# Nanobody mutations against an Aeromicrobium DUF192 protein

The target is a DUF192 domain-containing protein from Aeromicrobium, and the sequence here may be a single domain of it.

Target sequence: MTRLIVDGRDVAPVEIADTARSRRRGLLGRDGIDGALWLRPCRHVHGLRMRFDLDIAHVTRSGHVIAVDVLRRNRLGSFQRGTASIIEAERGAFEQWGLVAGSHVAAEPAS

The binder is a 112-residue nanobody (VHH), numbered sequentially along the chain rather than by an antibody scheme.

Starting binder: EVQLVESGGGLVQAGGSLRLSCVASGITISGLLLAWYRQPPGNERDWVATILDDFTAYADSVKGRFTVSRDNAKNTLYLQMNSLEPEDTATYYCWDNPNMIWGQGTLVTVSS

The two are predicted to dock like this:
């Protein structure tokens, strides 16, 4: 199982969406997620027809978090210059993980 | 093969209007998050507008002047640009979020 690493800490499972189909689908049809979904590459996301609100993180190509935001259901996500990928999680999850603007993030196999 | 082809650019006087088109092939645009970006000379590409279904969003610099729309029957994305200013001079690109595909761009030059 792939793990989300935030500033060197293993905080949650992470699913990788790296195909056009998986990026288009995102979290549609779900009532939640255990951990995070990492859409890469990805520059924009949306909450249209979602069943729950999201925390989203804008991540550079090098793994630096340049912005975090709440994406409410039935809204388009913000644009952030420099975004190469986006991490989505249930609203409130980033606070629990200490994932903030300035964090470094990675995806690693479980140890 | 997914392709996006922009057209409708050209030279226009300040205060004028242009309508850009982006014809998609190899995908159906209905239900896709699509966007317009622009690259001013010597600068990075900047976001202009995004559309998904009936929802739209615009950069502050173009709100009230530009309108993004689509025609699903023609598989085409549009950008209506009104009240053009010299600062709108750029190459305009359409962009398909799920496939991460750019078009080749169409040049818009706004003269004063």
């Amino acid at each position: 199982m792939t793990r989300l690493i935030v500033d060197g800490r293993d905080v949650a499972p992470v699913e990788i969406a790296d195909t056009a189909r998986s990026r288009r689908r995102g979290l549609l049809g779900r009532d939640g997620i255990d951990g995070a979904l990492w859409l890469r590459p990805c520059r924009h996301v949306h909450g249209l027809r979602m069943r729950f609100d999201l925390d989203i993180a804008h991540v550079t190509r090098s793994g630096h978090v340049i912005a975090v935001d709440v994406l409410r259901r039935n809204r388009l996500g913000s644009f952030q210059r420099g975004t190469a990928s986006i991490i989505e999680a249930e609203r409130g999850a980033f606070e629990q993980w200490g994932l903030v603007a300035g964090s470094h993030v990675a995806a690693e196999p479980a140890s | 093969e997914v392709q996006l082809v922009e057209s409708g650019g050209g030279l226009v006087q300040a205060g004028g209007s242009l309508r850009l088109s982006c014809v998609a092939s190899g995908i159906t645009i209905s239900g896709l998050l699509l966007a317009w970006y622009r690259q001013p000379p010597g600068n990075e590409r900047d976001w202009v507008a995004t559309i998904l279904d009936d929802f739209t969003a615009y950069a502050d610099s173009v709100k009230g002047r530009f309108t993004v729309s689509r025609d699903n029957a023609k598989n085409t994305l549009y950008l209506q640009m009104n009240s053009l200013e010299p600062e709108d001079t750029a190459t305009y690109y359409c962009w398909d979020n799920p496939n991460m595909i750019w078009g080749q761009g169409t040049l818009v030059t706004v003269s004063s």

The site is mostly loop, including target residues P41 to H46, L48, R49, N74 to L76, F79 and R81. A20, R23 and R24 are helical, and A84 lies in a strand.

All structures and binding effects described here are computed, not measured. Each mutant is built on the baseline, the best design so far, and compared with it. Mutations always refer to the binder.

## L33M, F55L and M100Y

These mutations fall in CDR1, CDR2 and CDR3, respectively. The starting design has no reliable placement on the target, so the old residues have no assignable contacts.

Against the start, this mutant wins on predicted affinity by a wide margin and becomes the baseline. M33 lies against target H44, V45 and H46, and L55 against target L48, R75 and L76. Y100 covers target P41, C42 and R43 and hydrogen-bonds to R43. Each loop gains a foothold, plausibly by burying nonpolar surface, but no single mutation can take the credit.

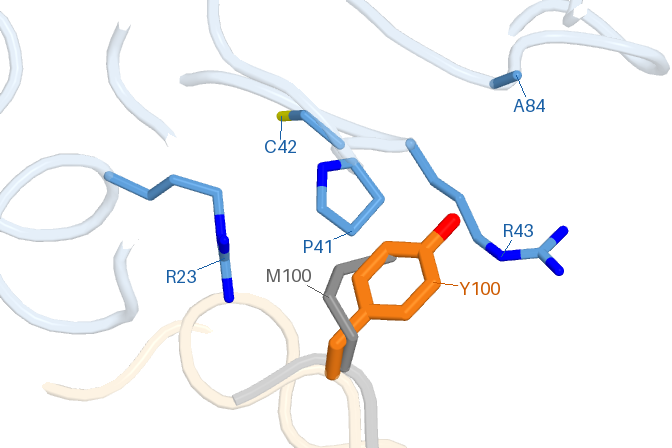
M100Y near target P41, C42 and R43, with the old side chain in gray, the new one in orange and target residues in blue. Here and below, any dashes link polar atoms that lie close in one sampled model; the text follows the consensus of the predictions, so the two can differ.

## N97L

N97, in CDR3, hydrogen-bonds to the backbone of target H44. Compared with the baseline, N97L produces much looser predicted binding and is dropped. The binder no longer docks convincingly. Leucine is close to asparagine in size but lacks its amide, so it probably leaves the target backbone without a polar partner.

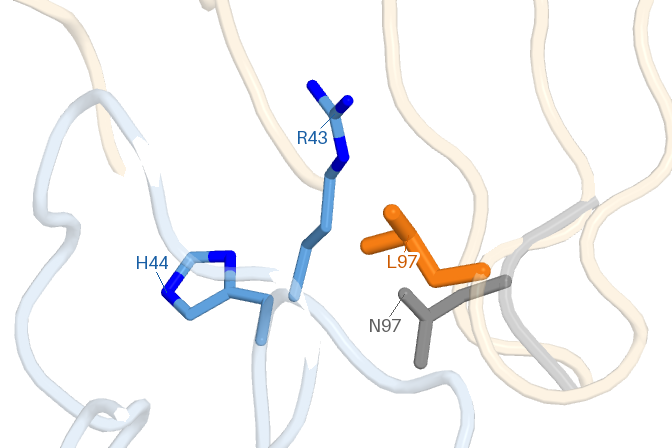
N97L beside target R43 and H44.

## N97I

Isoleucine replaces the same asparagine, the partner of the target H44 backbone. Following N97I, the binder is expected to hold the target far less tightly, and N97 stays. Again no dependable binding mode emerges. With two differently branched hydrocarbons faring alike, missing polarity is a likelier cause than shape.

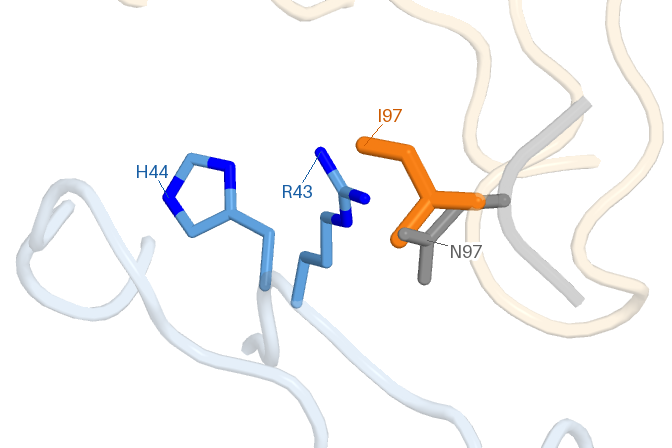
N97I with target R43 and H44.

## N97E

Glutamate puts a longer, charged side chain in place of N97 and its bond to the target H44 backbone. The predicted effect is favorable, and N97E joins the baseline.

E97 hydrogen-bonds to the backbones of both target R43 and H44 and rests against these residues. Elsewhere, the binder's S30 backbone gains a bond to target R24, while L52 loses contact with target L76 and Y100 loses its bond to target R43. The extra reach and a negative charge near arginine may both help, although no salt bridge is seen.

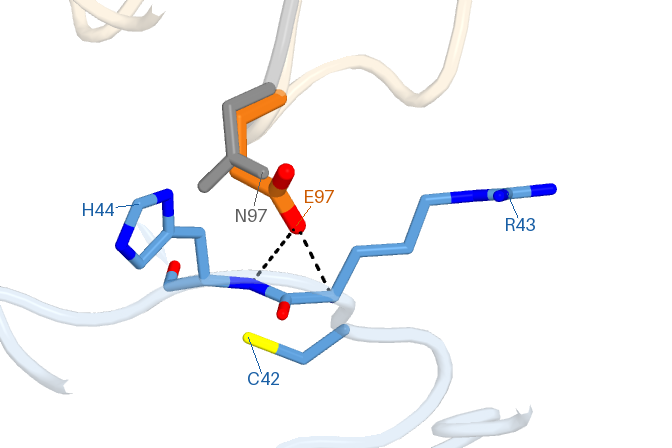
N97E alongside target C42, R43 and H44.

## S30P

S30, in CDR1, hydrogen-bonds through its backbone to target R24. The S30P mutant roughly ties with the baseline on predicted affinity, and serine is kept. P30 only grazes R24, and E97 loses its bond to the target H44 backbone. Neither bond appears essential.

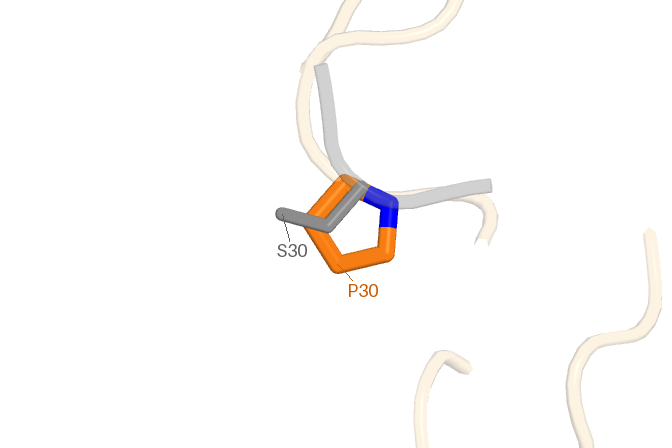
S30P, with no target residue close enough to be drawn.

## L32I, A57F and Y100H

L32 in CDR1 brushes target R24, A57 in CDR2 brushes target L76, and Y100 sits against target P41, C42 and R43.

Together these mutations produce much looser predicted binding and are discarded. The model cannot place the binder with confidence. Histidine may cover the Y100 patch poorly, or phenylalanine may crowd the space around position 57, but neither effect is separated from the other or from L32I.

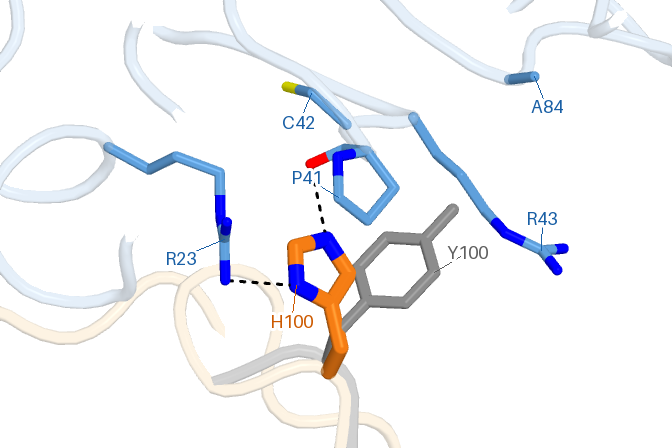
Y100H near target P41, C42 and R43.

## E97Q

E97 lies against target R43 and H44 and bonds to their backbones. Glutamine keeps nearly the same shape without the charge.

Following E97Q, the binder is predicted to bind less tightly, so glutamate stays. Q97 preserves the backbone bonds, with its packing shifted to target C42 and R43. Since the bonds survive, the charge itself probably contributes, whether by strengthening them or by complementing this arginine-rich surface.

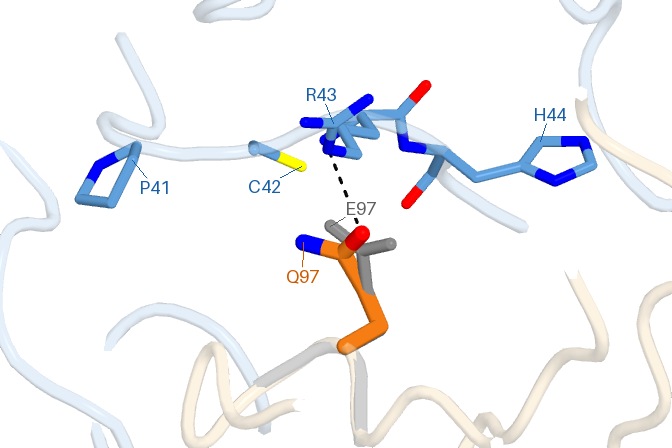
E97Q next to target P41, C42, R43 and H44.

## S30D, L52T and A57F

The S30 backbone bonds to target R24, L52 in CDR2 contacts target H46 and L48, and A57 lightly touches target L76.

The modelled effect is strongly unfavorable, and the baseline stands. No clear binding orientation remains. A57F has now appeared in two mutants that lose their placement, which makes its bulk a suspect, though the shorter T52 or charged D30 could also be responsible.

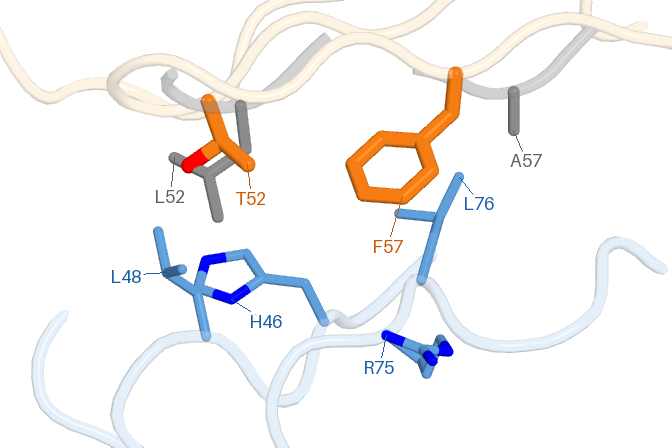
L52T and A57F near target H46, L48, R75 and L76.

## P98L

P98, in CDR3, rests against target R24 and makes a backbone hydrogen bond to target R23. Against the baseline, P98L wins on predicted affinity and is carried forward.

L98 keeps both interactions and also reaches target A20. Y100 gains a bond to the target C42 backbone but stops packing against R43, and S30 loses its bond to target R24. Leucine probably covers more of the nonpolar surface formed by alanine and the arginine stem, and removing proline may let the loop adjust.

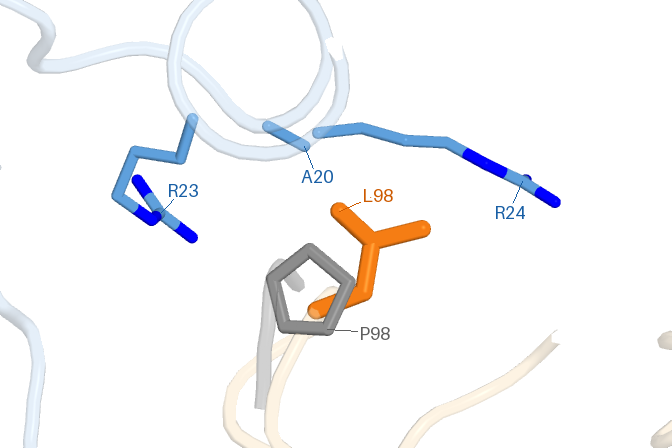
P98L beside target A20, R23 and R24.

## L52Q, T56V and N99H

In this baseline L52 contacts target H46, L48 and L76. T56, also in CDR2, skims target L76, and N99 in CDR3 has no consistent target contact.

The combination produces tighter predicted binding, and all three mutations enter the baseline. Q52 contacts only target H46, V56 still just skims L76, and H99 remains without a steady partner. The contacts do not explain the gain, and no mutation is isolated as its source.

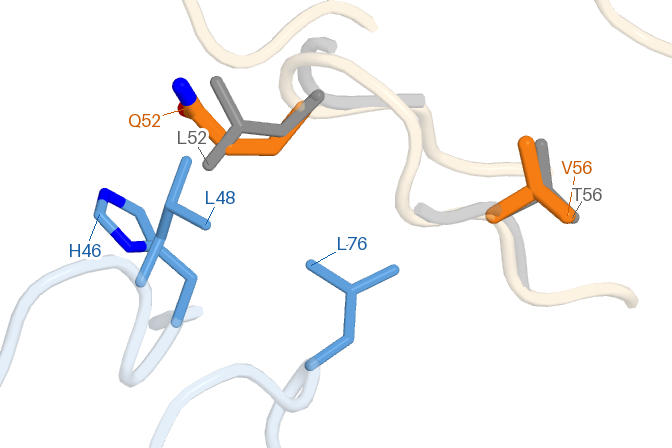
L52Q and T56V near target H46, L48 and L76.

## L55A, L98I and Y100N

L55 nestles among target L48, N74, R75 and L76. L98 meets target A20, R23 and R24, while Y100 covers target P41 and C42 and bonds to the C42 backbone.

With these mutations, the binder is expected to bind far less tightly, and none is kept. Its position on the target becomes uncertain. Shrinking two well-packed side chains while reshaping a third probably removes too much contact at once.

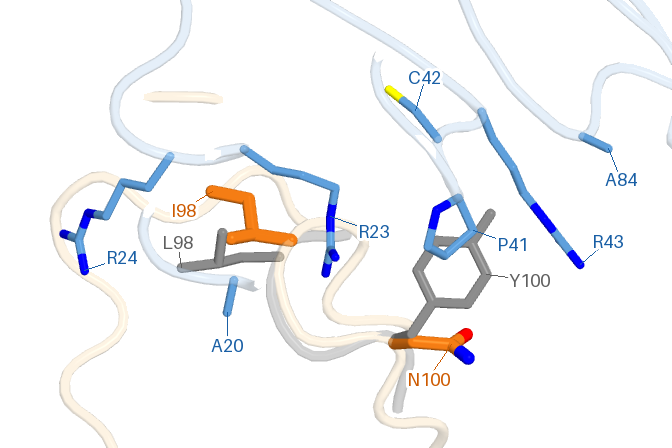
L98I and Y100N laid onto the earlier design's pose, near target A20, R23, R24, P41 and C42.

## M33L, L55F and Y100M

These mutations restore the starting residues. M33 currently contacts target H44 to H46, L55 the patch of target L48 and N74 to L76, and Y100 target P41 and C42.

The predicted effect is heavily unfavorable, so the baseline is unchanged. Like the start, this mutant finds no reliable placement. The later gains evidently cannot compensate for losing this trio.

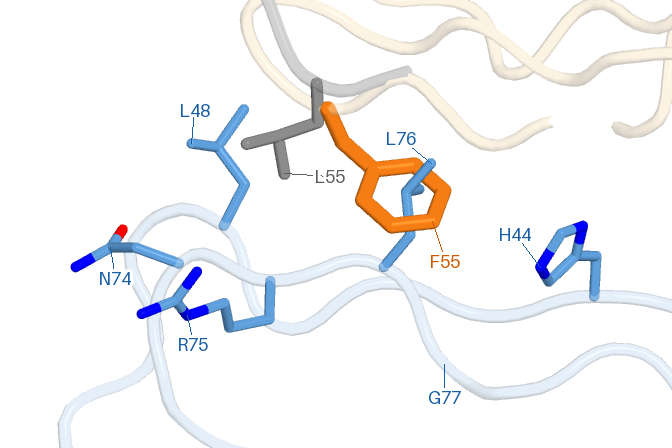
L55F laid onto the earlier design's pose, among target H44, L48, N74, R75 and L76.

## M33W, T50V and Y100Q

M33 lies along target H44 to H46, T50 in CDR2 touches and hydrogen-bonds to target H44, and Y100 engages target P41 and C42.

This mutant loses badly on predicted affinity and is set aside. It has no well-defined docking. Tryptophan may be too large, valine lacks threonine's hydroxyl, and glutamine lacks tyrosine's ring; any of these could account for the loss.

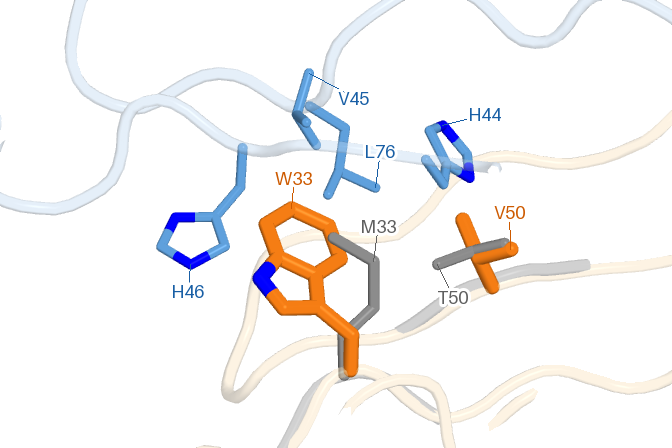
M33W and T50V laid onto the earlier design's pose, beside target H44, V45, H46 and L76.

## E97L

E97 now rests against target R43 and bonds to its backbone. Compared with the baseline, E97L produces far looser predicted binding, and glutamate remains. The docking becomes unreliable, as with N97L and N97I. Even with the improvements elsewhere, position 97 appears to need a side chain that can hydrogen-bond.

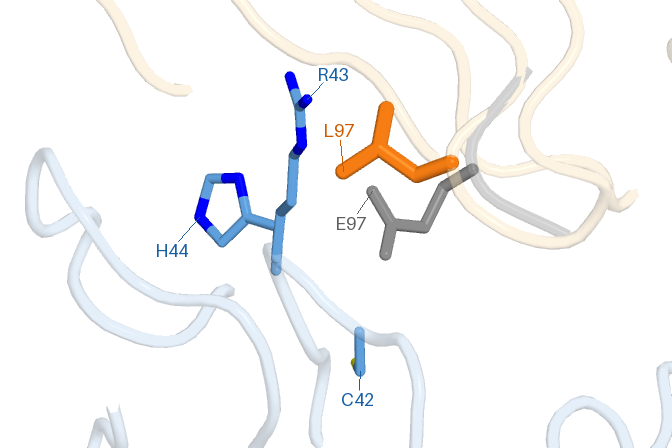
E97L laid onto the earlier design's pose, near target C42, R43 and H44.

## A57V, L98P and Y100M

A57 is at the fringe of target L76, L98 contacts target A20, R23 and R24, and Y100 engages target P41 and C42. Following these mutations, the binder is predicted to bind much less tightly, and they are dropped.

It still docks. V57 and Q52 gain packing against target L76, and L32 and the S30 backbone engage target R24. However, P98 keeps only the backbone bond to target R23, M100 touches target R23 and P41 without bonding to C42, and binder W95 leaves target R43. The added contacts probably cannot offset a weaker CDR3 grip, consistent with the earlier advantage of leucine over proline at 98.

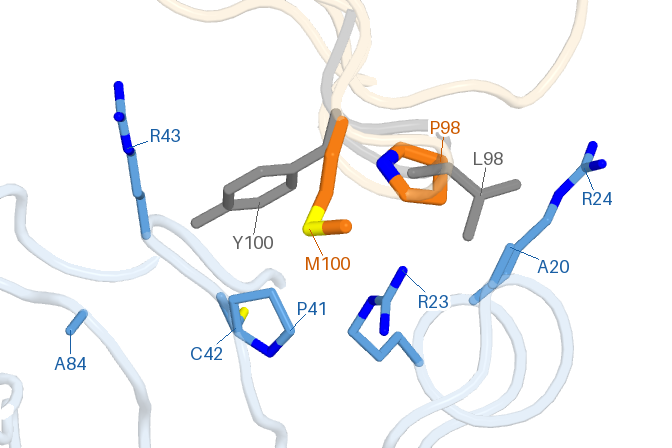
Y100M and L98P near target A20, R23, R24, P41 and C42.

## L55K, L98G and Y100D

L55 sits against target L48 and N74 to L76, L98 against target A20 and R24, and Y100 against target P41 and C42.

The computed effect is sharply unfavorable, and the baseline holds. No trustworthy complex forms in the model. Plausibly, lysine is unwelcome beside target R75, glycine gives up the helix contact, and aspartate cannot replace an aromatic face, though their shares are unknown.

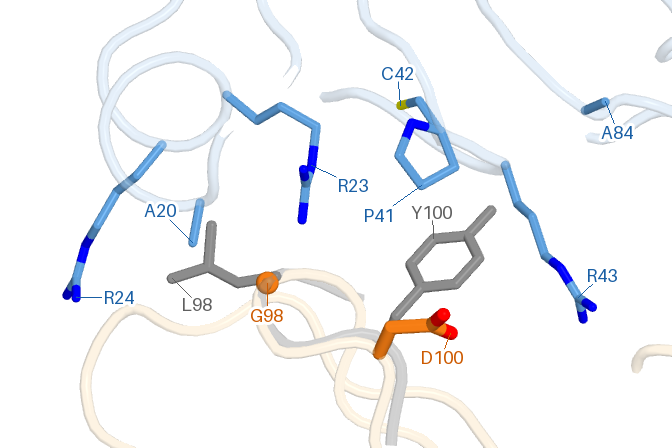
Y100D and L98G laid onto the earlier design's pose, near target A20, R23, R24, P41 and C42.

## M33L, Q52L and L55F

M33 contacts target H44 to H46, Q52 target H46, and L55 target L48 and N74 to L76. All three revert to their starting residues.

The mutant loses heavily on predicted affinity and is not kept. Its placement is uncertain even with Y100 present. Earlier baselines dock with L52, so suspicion falls on M33L, L55F or both. Branched leucine may fit less well than flexible methionine at 33, and phenylalanine may be too bulky at 55.

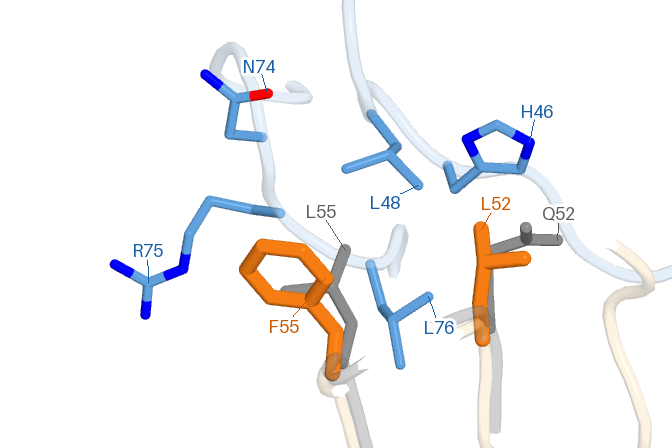
L55F and Q52L near target H46, L48, N74, R75 and L76.

## G31S

G31, in CDR1, makes only glancing contact with target R24. G31S produces about the same predicted binding as the baseline, and glycine is retained. S31 does hydrogen-bond to R24, but a bond at the interface edge may merely replace one with water.

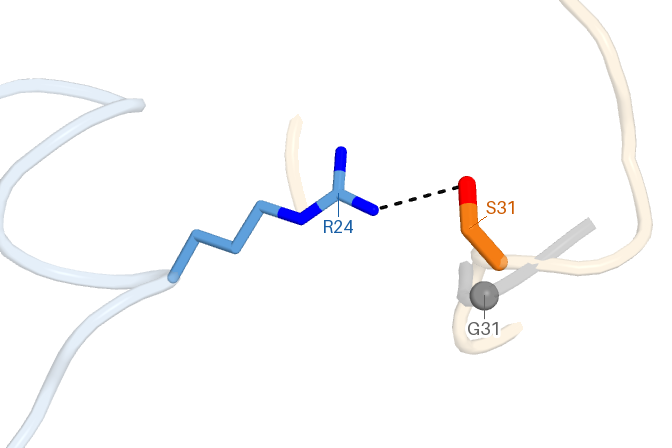
G31S beside target R24.

## T50H

T50 touches target H44 and hydrogen-bonds to it. Following T50H, the binder is expected to bind far less tightly, so threonine stays. The model no longer settles on a binding mode. Histidine can also hydrogen-bond, so the likely problem is the size or geometry of its ring.

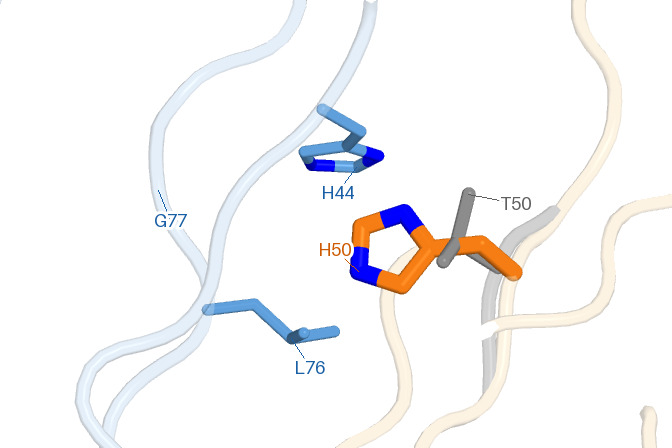
T50H laid onto the earlier design's pose, near target H44, L76 and G77.

## The resulting design

The best design carries L33M, L52Q, F55L, T56V, N97E, P98L, N99H and M100Y. Its predicted binding is far better than the start's, and its interface is modelled with confidence.

Final binder: EVQLVESGGGLVQAGGSLRLSCVASGITISGLMLAWYRQPPGNERDWVATIQDDLVAYADSVKGRFTVSRDNAKNTLYLQMNSLEPEDTATYYCWDELHYIWGQGTLVTVSS

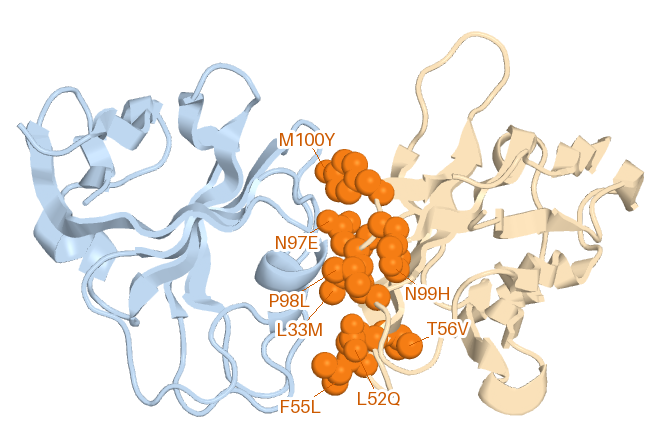
The final complex, with the target in pale blue, the binder in pale orange and side chains that differ from the start as orange spheres.

## What this target wants from a binder

The predictions favor a binder built around the target loop from P41 to H46. Position 97 needs a polar side chain that reaches the loop's backbone, with glutamate ahead of asparagine and glutamine. Small, polar T50 suits target H44, and leucine at 98 suits the A20 and R24 surface better than proline.

M33 along target H44 to H46, L55 against target L48 and N74 to L76, and Y100 over target P41 and C42 are favored as a group, since none is tested alone. The same holds for Q52, V56 and H99.

Several unmutated positions complete the modelled interface. Binder Y37 and W47 contact target F79, with W47 also meeting H44, and binder W95 and W102 lie against target R43. Binder D46 and D53 form salt bridges with target R81 and R49, respectively. Aromatic and acidic side chains are sensible to preserve here, although their contributions are untested.

The predictions argue most clearly against leucine or isoleucine at 97 and histidine at 50, and more tentatively against phenylalanine at 57 or replacing M33, L55 or Y100. The substitutions tried at 30 and 31 alone make little predicted difference, so hydrogen bonds from CDR1 to target R24 look like a low priority.